Researcher: How does an antibody grip a surface where flexible arginines sit among aspartates, aromatic rings and loop backbone? That is the problem at this site on UPF0225 protein FC770_16275, from Actinomycetes.

The target sequence: MQPECPCGGSDAERATYDACCGRFHRGSERPATAEELMRSRYSAFALGLDDWVFTTWHPRTRPDDVRSDPTTTWTGLEILDTADGGPGDETGEVEFVATWRTAEGQEGRMHERSRFARRAGRWLYVDGDVDNDVDGAPLTP

The starting Fv: VH: QITLKESGPTLVKPTQTLTLTCTVSGFSTKYYEVHWIRQPPGKALEWLGVIDALDLDDYNAAFMSRLTITKDNSKNQVVLTMNNMDPVDTATYYCARTENKIGGFAYWGQGTLVTVSS VL: DIQMTQSPSSLSASVGDRVTITCKASQDIELLLAWYQQKPGKAPKLLIYDASKRFTGVPDRFSGSGYGTDFTFTISSLQPEDIATYFCQQDYDDELTFGQGTKLEIK

Modelled complex:
């Protein structure tokens, strides 16, 4: 059947990848809110879509390259809070917990409050306050 | 070596449409946004607009009714189209790019002077 | 849009002098301000970003400071090759704006 979106889906009608983050990754729609962008970036990290992660990162804060760790599997996403980030806003924040596992079986949680800004009609990831429960945690969305 | 180069006509008559091409090398327009900025003789720089890696364009509100920015990633070219040119639009036109983690425009083309007169 | 006002509009100084140029934003732009040097007939050249950070290859004599609405650009010891026009630019809003420029001459 159709695969579930890595982000867990934004609602019942957008549970599958194709109906949720896939619409952004293939370019048929664009994220209208900071949360939609954040979910799309989480799914891109989970699927190794490094181009999406790079091009949706604000140039002011963006690293020179983005490389997914192929030994890391992202296993879940929970949105805890949002502040602003709606269709008419210029900035937004999304607080979330993401879970991950390595090929060696190490597991962890990452808690971030991410900041987003709207530029040129689109949302971009800026930076965030990150807290991991394990040293050497992977690069976060 | 990152380079940008503007090309197109240097003389345009009032009411005509200006088309300028920015050809880039050393990077791909699939990944980096390109901006258009102009400078009337002896005056301040004016930001005109941008097209980003995801083909989203945005414009200075003062010019948006007559500006279009498009690109062809396969040619690494970004095209500025400006309708209804007027003598006050006489300026040097630049394309420019930011650098990662750097605020502002780290890379500029040499610029091309476009004169609008009859 | 956010208006950027520079002062002075022109300035003469001697080699070795300390030169100071100011830029004022019409609203709070935090530290999101850049400074450029432009020599006649040439494209602008980025010197300072985020109010105070020197771009790669920019000599130590160039510095910047400020936060919010008031920003200062300084050349600690003016050199002959520093003859140029200097511009500030806000990078806070997606409709980017530049100061009108300060023309610097050596007397």

Modeller: It has to match both kinds of charge while fitting the nonpolar patches. All structures and binding outcomes here are computed, not measured. Numbering is sequential along each chain; binder residues are marked VH or VL, and the rest are the target's.

Researcher: The first step pairs VH Y32M with VL L32Y. The tyrosine rests on target F54, the leucine on R60. What happens?

Modeller: Predicted binding is greatly reduced, so the start remains the working design. No reliable pose emerges, and neither mutation can be singled out.

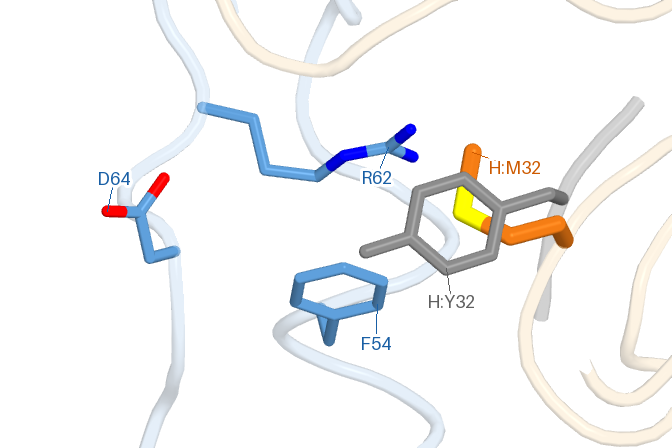
VH Y32M near F54, R62 and D64, with the old side chain gray, the new one orange and target residues blue. Throughout, dashed lines are the polar contacts of just the one model drawn; the text follows the consensus of the predictions, so the two can differ.

Researcher: What about VH D52W with VL D94K? The VH aspartate forms a salt bridge with R122; the VL one lies near E90, touches R119 and hydrogen-bonds to the A120 backbone.

Modeller: This ranks far lower, with no dependable placement. Removing two acids beside arginines probably spoils the charge match.

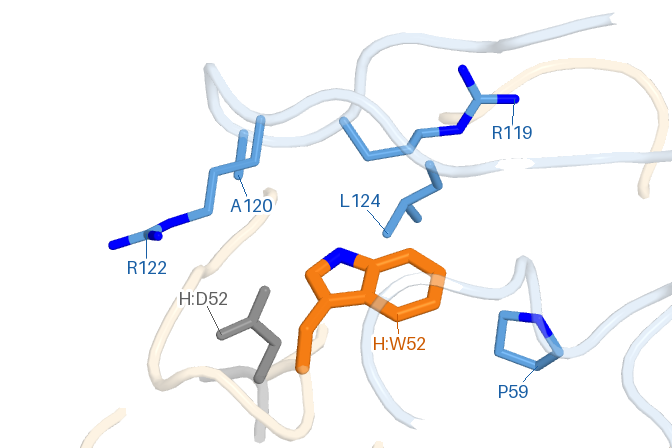
VH D52W with target P59, R119, A120, R122 and L124.

Researcher: And VH Y31L? That tyrosine lies against D51 and F54 and hydrogen-bonds to D51.

Modeller: Predicted affinity rises, making this the working design. Leucine keeps both packing contacts, although the hydrogen bond goes, as does a backbone bond between VL D91 and R60. Nonpolar contact seems sufficient here.

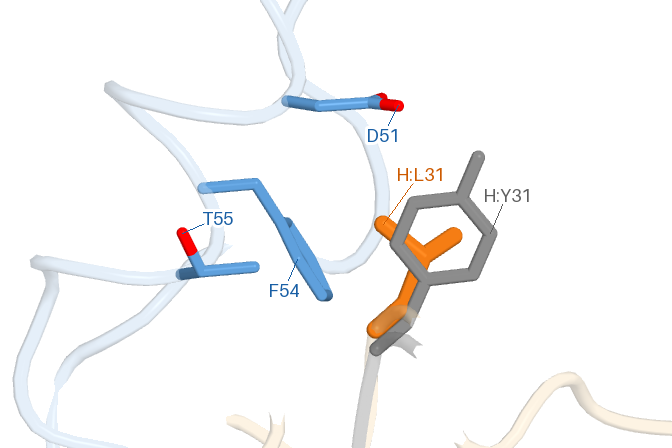
VH Y31L beside target D51, F54 and T55.

Researcher: Next come VH L31Y, VH D52E and VL L32E. The outgoing residues meet D51 and F54, R122, and R60, respectively.

Modeller: The combination is computed to be strongly unfavorable, and its pose is uncertain. Glutamate's extra length may misplace the charge facing R122, but the other mutations confound that reading.

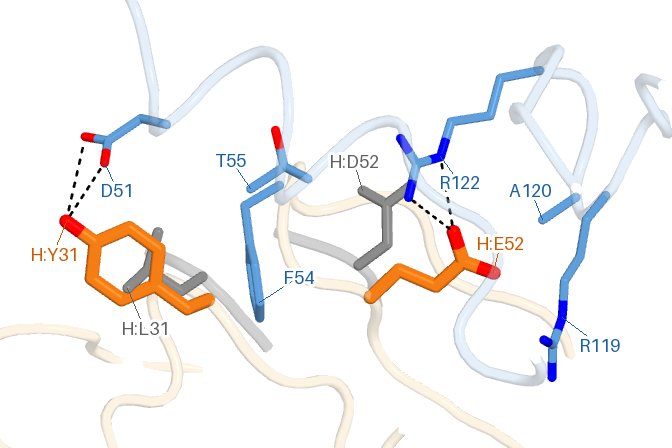
VH L31Y and VH D52E with target D51, F54, T55, R119, A120 and R122.

Researcher: What does VH Y32M do alone, replacing the ring against F54?

Modeller: Predicted affinity falls. Methionine still reaches F54, but VH N100 loses its hydrogen bond to D64 and VH K101 leaves P63. The tyrosine may help position CDR-H3.

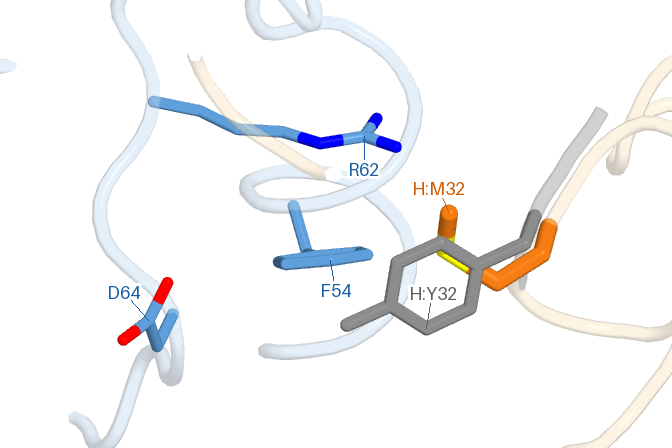
VH Y32M near target F54, R62 and D64.

Researcher: Then VH L54R and VH E99K? The leucine touches T55 and R122, and the glutamate sits near D64.

Modeller: Predicted binding is improved, and both are carried forward. The arginine lies against W52, though close to positive R122, while the lysine makes no lasting contact. Relief of repulsion from D64 is plausible, but neither mutation is isolated.

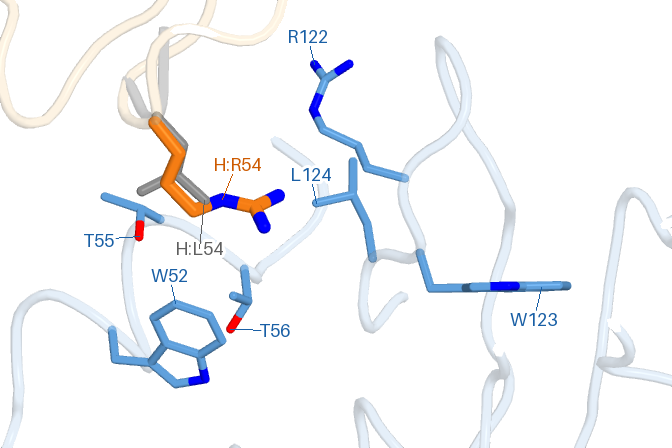
VH L54R among target W52, T55, T56, R122, W123 and L124.

Researcher: Now VH R54L, VH K101G and VL F55A. The arginine contacts W52; the lysine lies along T61, R62 and P63, with a backbone bond to P59; the phenylalanine has no regular partner.

Modeller: Predicted binding is essentially unchanged, so the working design stays. Leucine touches W52 and R122, and glycine bonds to the backbones of P59 and R62. Gains and losses may cancel.

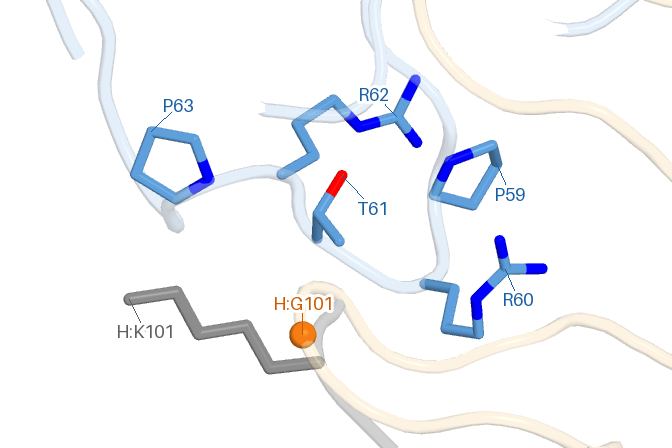
VH K101G beside target P59, R60, T61, R62 and P63.

Researcher: Suppose that same VH K101G comes with VH L56G and VL Y92V? This leucine rests on R30 and R122, while the tyrosine makes no persistent contact.

Modeller: That ranks higher, and all three join the working design. VH G101 again pairs with the P59 and R62 backbones. VH G56 only grazes A120 and R122, while VH R54 moves from W52 to T55 and R122, gaining a backbone hydrogen bond with the latter. Smaller side chains may let both loops settle closer.

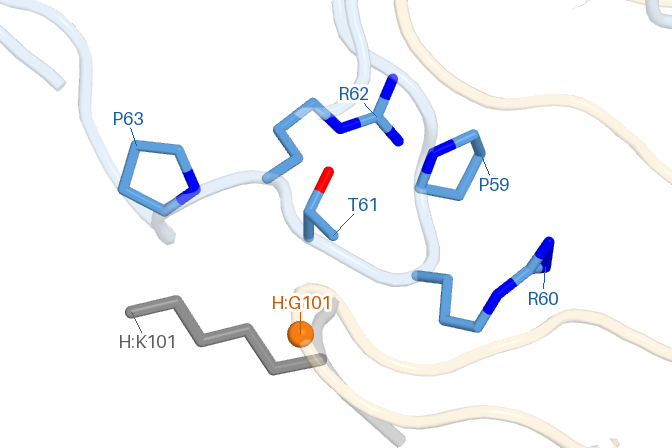
VH K101G along the target stretch from P59 to P63.

Researcher: What follows from VH D57P and VH G101H? The aspartate brushes A120, and the glycine holds those backbone bonds.

Modeller: Predicted affinity falls sharply. Proline has no stable contact. Histidine still bonds to P59 and R62 and leans on T61, but VH N100 loses its packing against F54 and D64. Added bulk may displace CDR-H3, or proline may distort CDR-H2.

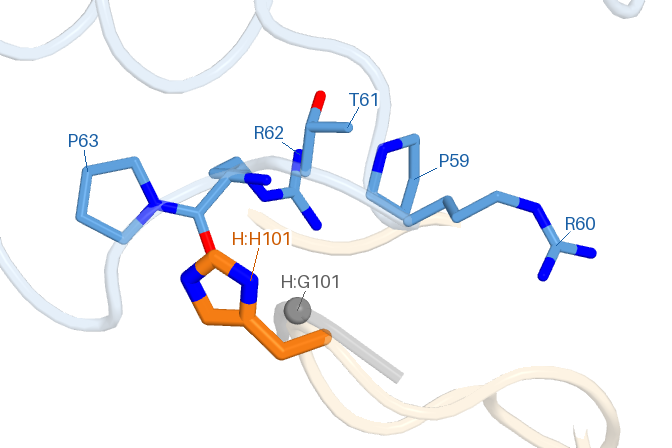
VH G101H with target P59, R60, T61, R62 and P63.

Researcher: And VH D57V with VH I102W? Both old residues make only glancing contact, the aspartate with A120 and the isoleucine with P59 and R60.

Modeller: The pair is expected to reduce affinity greatly. Valine finds no steady partner. Tryptophan lies against R60 and R119, but the salt bridge from VL D93 to R60 disappears, possibly a poor trade.

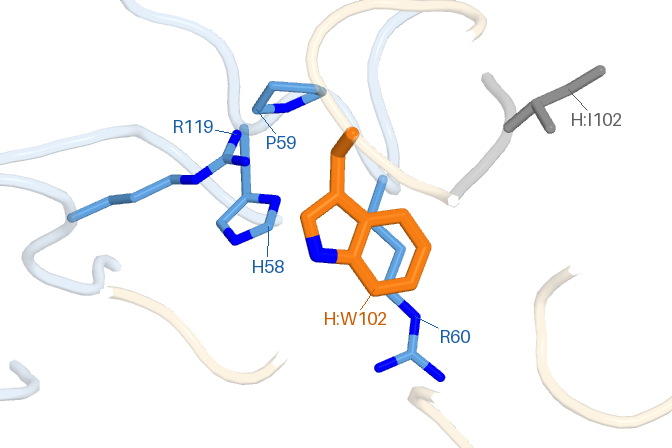
VH I102W near target H58, P59, R60 and R119, with the old binder laid onto the new pose.

Researcher: How about VH Y32L and VH R54I, replacing the ring on F54 and the arginine on T55 and R122?

Modeller: It ranks lower. Leucine keeps the F54 contact and isoleucine meets W52 and R122, but VH N100 no longer packs against D64. That echoes VH Y32M, again suggesting the tyrosine supports CDR-H3.

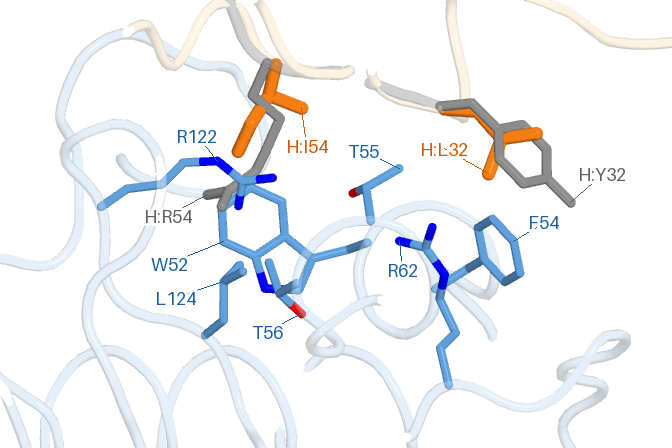
VH R54I and VH Y32L with target W52, F54, T55, T56, R62, R122 and L124.

Researcher: What about VH D57T alone, where the aspartate skims A120?

Modeller: It ranks about level and is not retained. Threonine skims A120 too, and a regained contact between VL D94 and R119 brings no evident benefit.

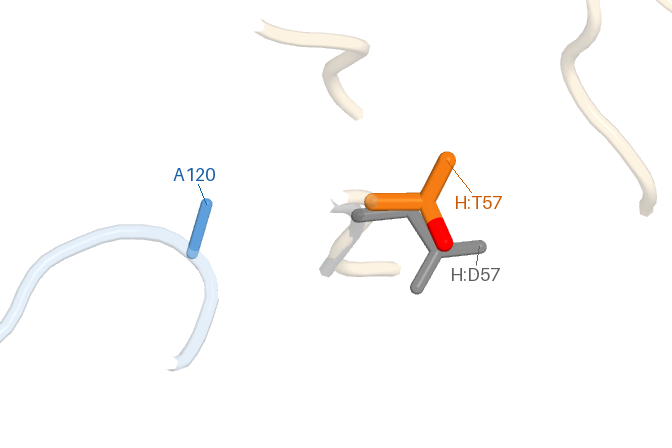
VH D57T beside target A120.

Researcher: Another step combines VH Y32F, VH D52S and VH G101L. These positions supply the F54 contact, the R122 salt bridge and the backbone bonds to P59 and R62.

Modeller: Predicted binding is severely reduced, leaving no trustworthy pose. Lost charge and a crowded loop are both plausible causes, and the tyrosine hydroxyl's role stays unresolved.

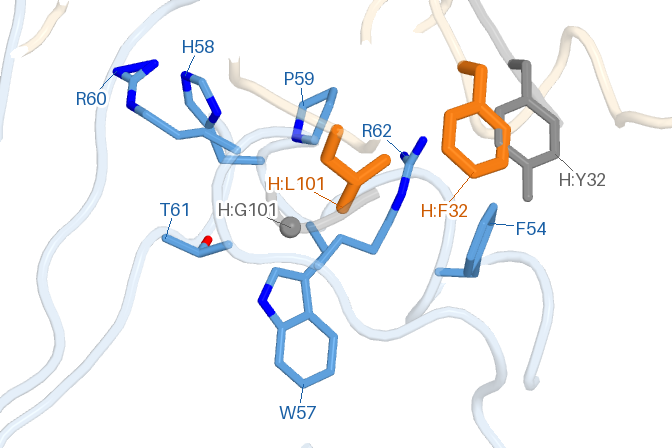
VH G101L and VH Y32F, laid onto the earlier pose, with target F54 and W57 through R62.

Researcher: And VH G56H with VH N100I? The glycine hardly reaches A120 and R122; the asparagine nestles among F54, R62, P63 and D64, hydrogen-bonding to R62 and D64.

Modeller: This is computed to be highly unfavorable, with no convincing binding geometry. Isoleucine cannot replace the amide's hydrogen bonds, which may be the cause, though histidine could also crowd CDR-H2.

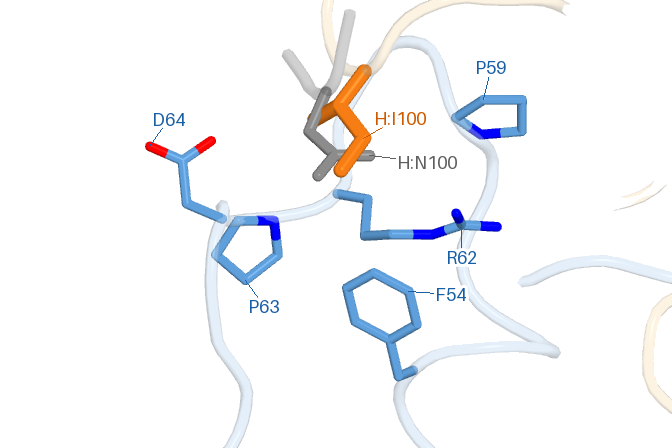
VH N100I among target F54, P59, R62, P63 and D64.

Researcher: What if VH D57T comes with VH D58A? The first aspartate grazes A120, and the second rests against it.

Modeller: Together they are expected to enhance affinity, and both are kept. Alanine scarcely contacts A120, while the threonine's backbone now hydrogen-bonds to that of A120. Since VH D57T alone makes little difference, trimming its neighbor probably permits this approach.

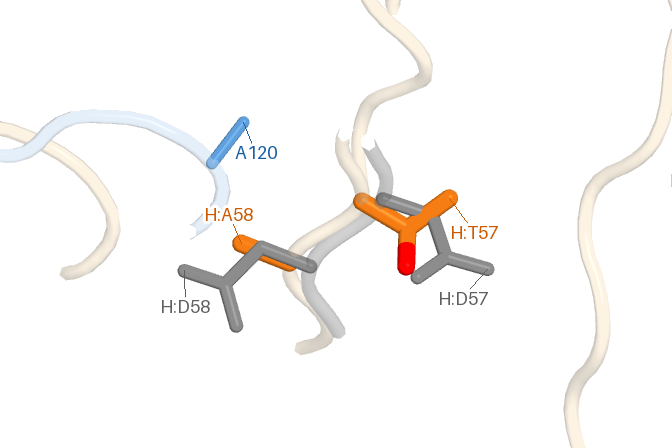
VH D57T and VH D58A beside target A120.

Researcher: How does VH D52W fare by itself? The aspartate now touches A120 as well as pairing with R122.

Modeller: Predicted affinity falls steeply, and no pose is credible. Here one mutation suffices, probably through the lost salt bridge, the ring's bulk, or both.

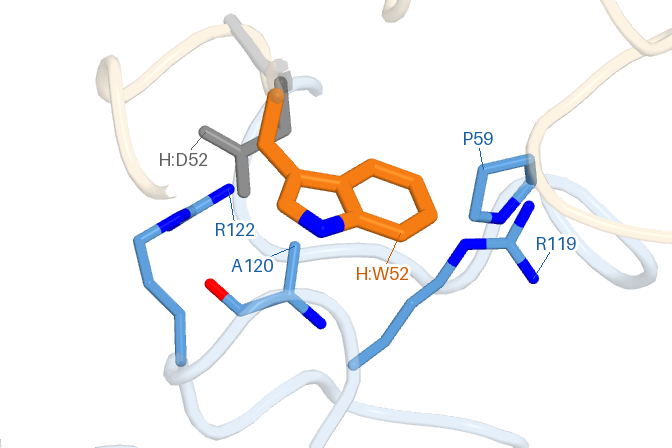
VH D52W, laid onto the earlier pose, with target P59, R119, A120 and R122.

Researcher: And VH R54V, VH A58L and VH G101E? The arginine engages R30, W52, T55 and R122, the alanine brushes A120, and the glycine bonds to P59 and R62.

Modeller: The variant ranks much lower. Valine retains only R30 and R122. Leucine presses on A120, and VH T57 loses its backbone bond there. Glutamate touches R60 but gives up both backbone bonds and approaches negative D64. Crowding and repulsion may both contribute.

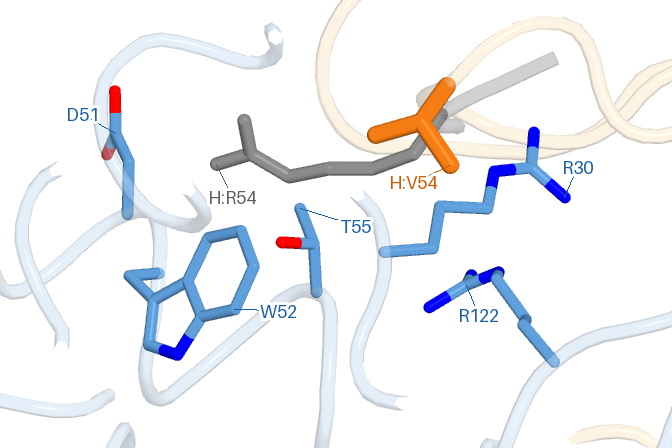
VH R54V with target R30, D51, W52, T55 and R122.

Researcher: Which design comes out best overall?

Modeller: The one carrying VH Y31L, L54R, L56G, D57T, D58A, E99K and K101G, plus VL Y92V. It ranks far higher than the start, with a confidently predicted interface.

Its sequence: VH: QITLKESGPTLVKPTQTLTLTCTVSGFSTKLYEVHWIRQPPGKALEWLGVIDARDGTAYNAAFMSRLTITKDNSKNQVVLTMNNMDPVDTATYYCARTKNGIGGFAYWGQGTLVTVSS VL: DIQMTQSPSSLSASVGDRVTITCKASQDIELLLAWYQQKPGKAPKLLIYDASKRFTGVPDRFSGSGYGTDFTFTISSLQPEDIATYFCQQDVDDELTFGQGTKLEIK

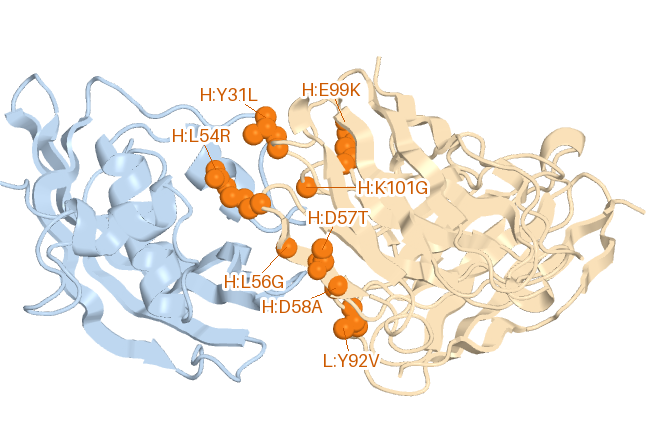
The final complex, target pale blue and binder pale orange, with side chains that differ from the start as orange spheres.

Researcher: So what does this target want from a binder?

Modeller: The predictions favor acids facing its arginines: VH D52 at R122, VH E33 at R119, VL D91 at R60, and VL D93 at both R60 and R119. Of these, only VH D52 is probed alone. They also favor nonpolar VH L31 and aromatic VH Y32 against F54, a long polar VH R54 across W52 and T55, and the VH N100 amide between R62 and D64.

Small residues at VH 56, 58 and 101 appear to make room for backbone hydrogen bonds, although that evidence comes from combined mutations. The predictions argue against bulk at those positions or VH 102, acids near D64, and replacing VH D52.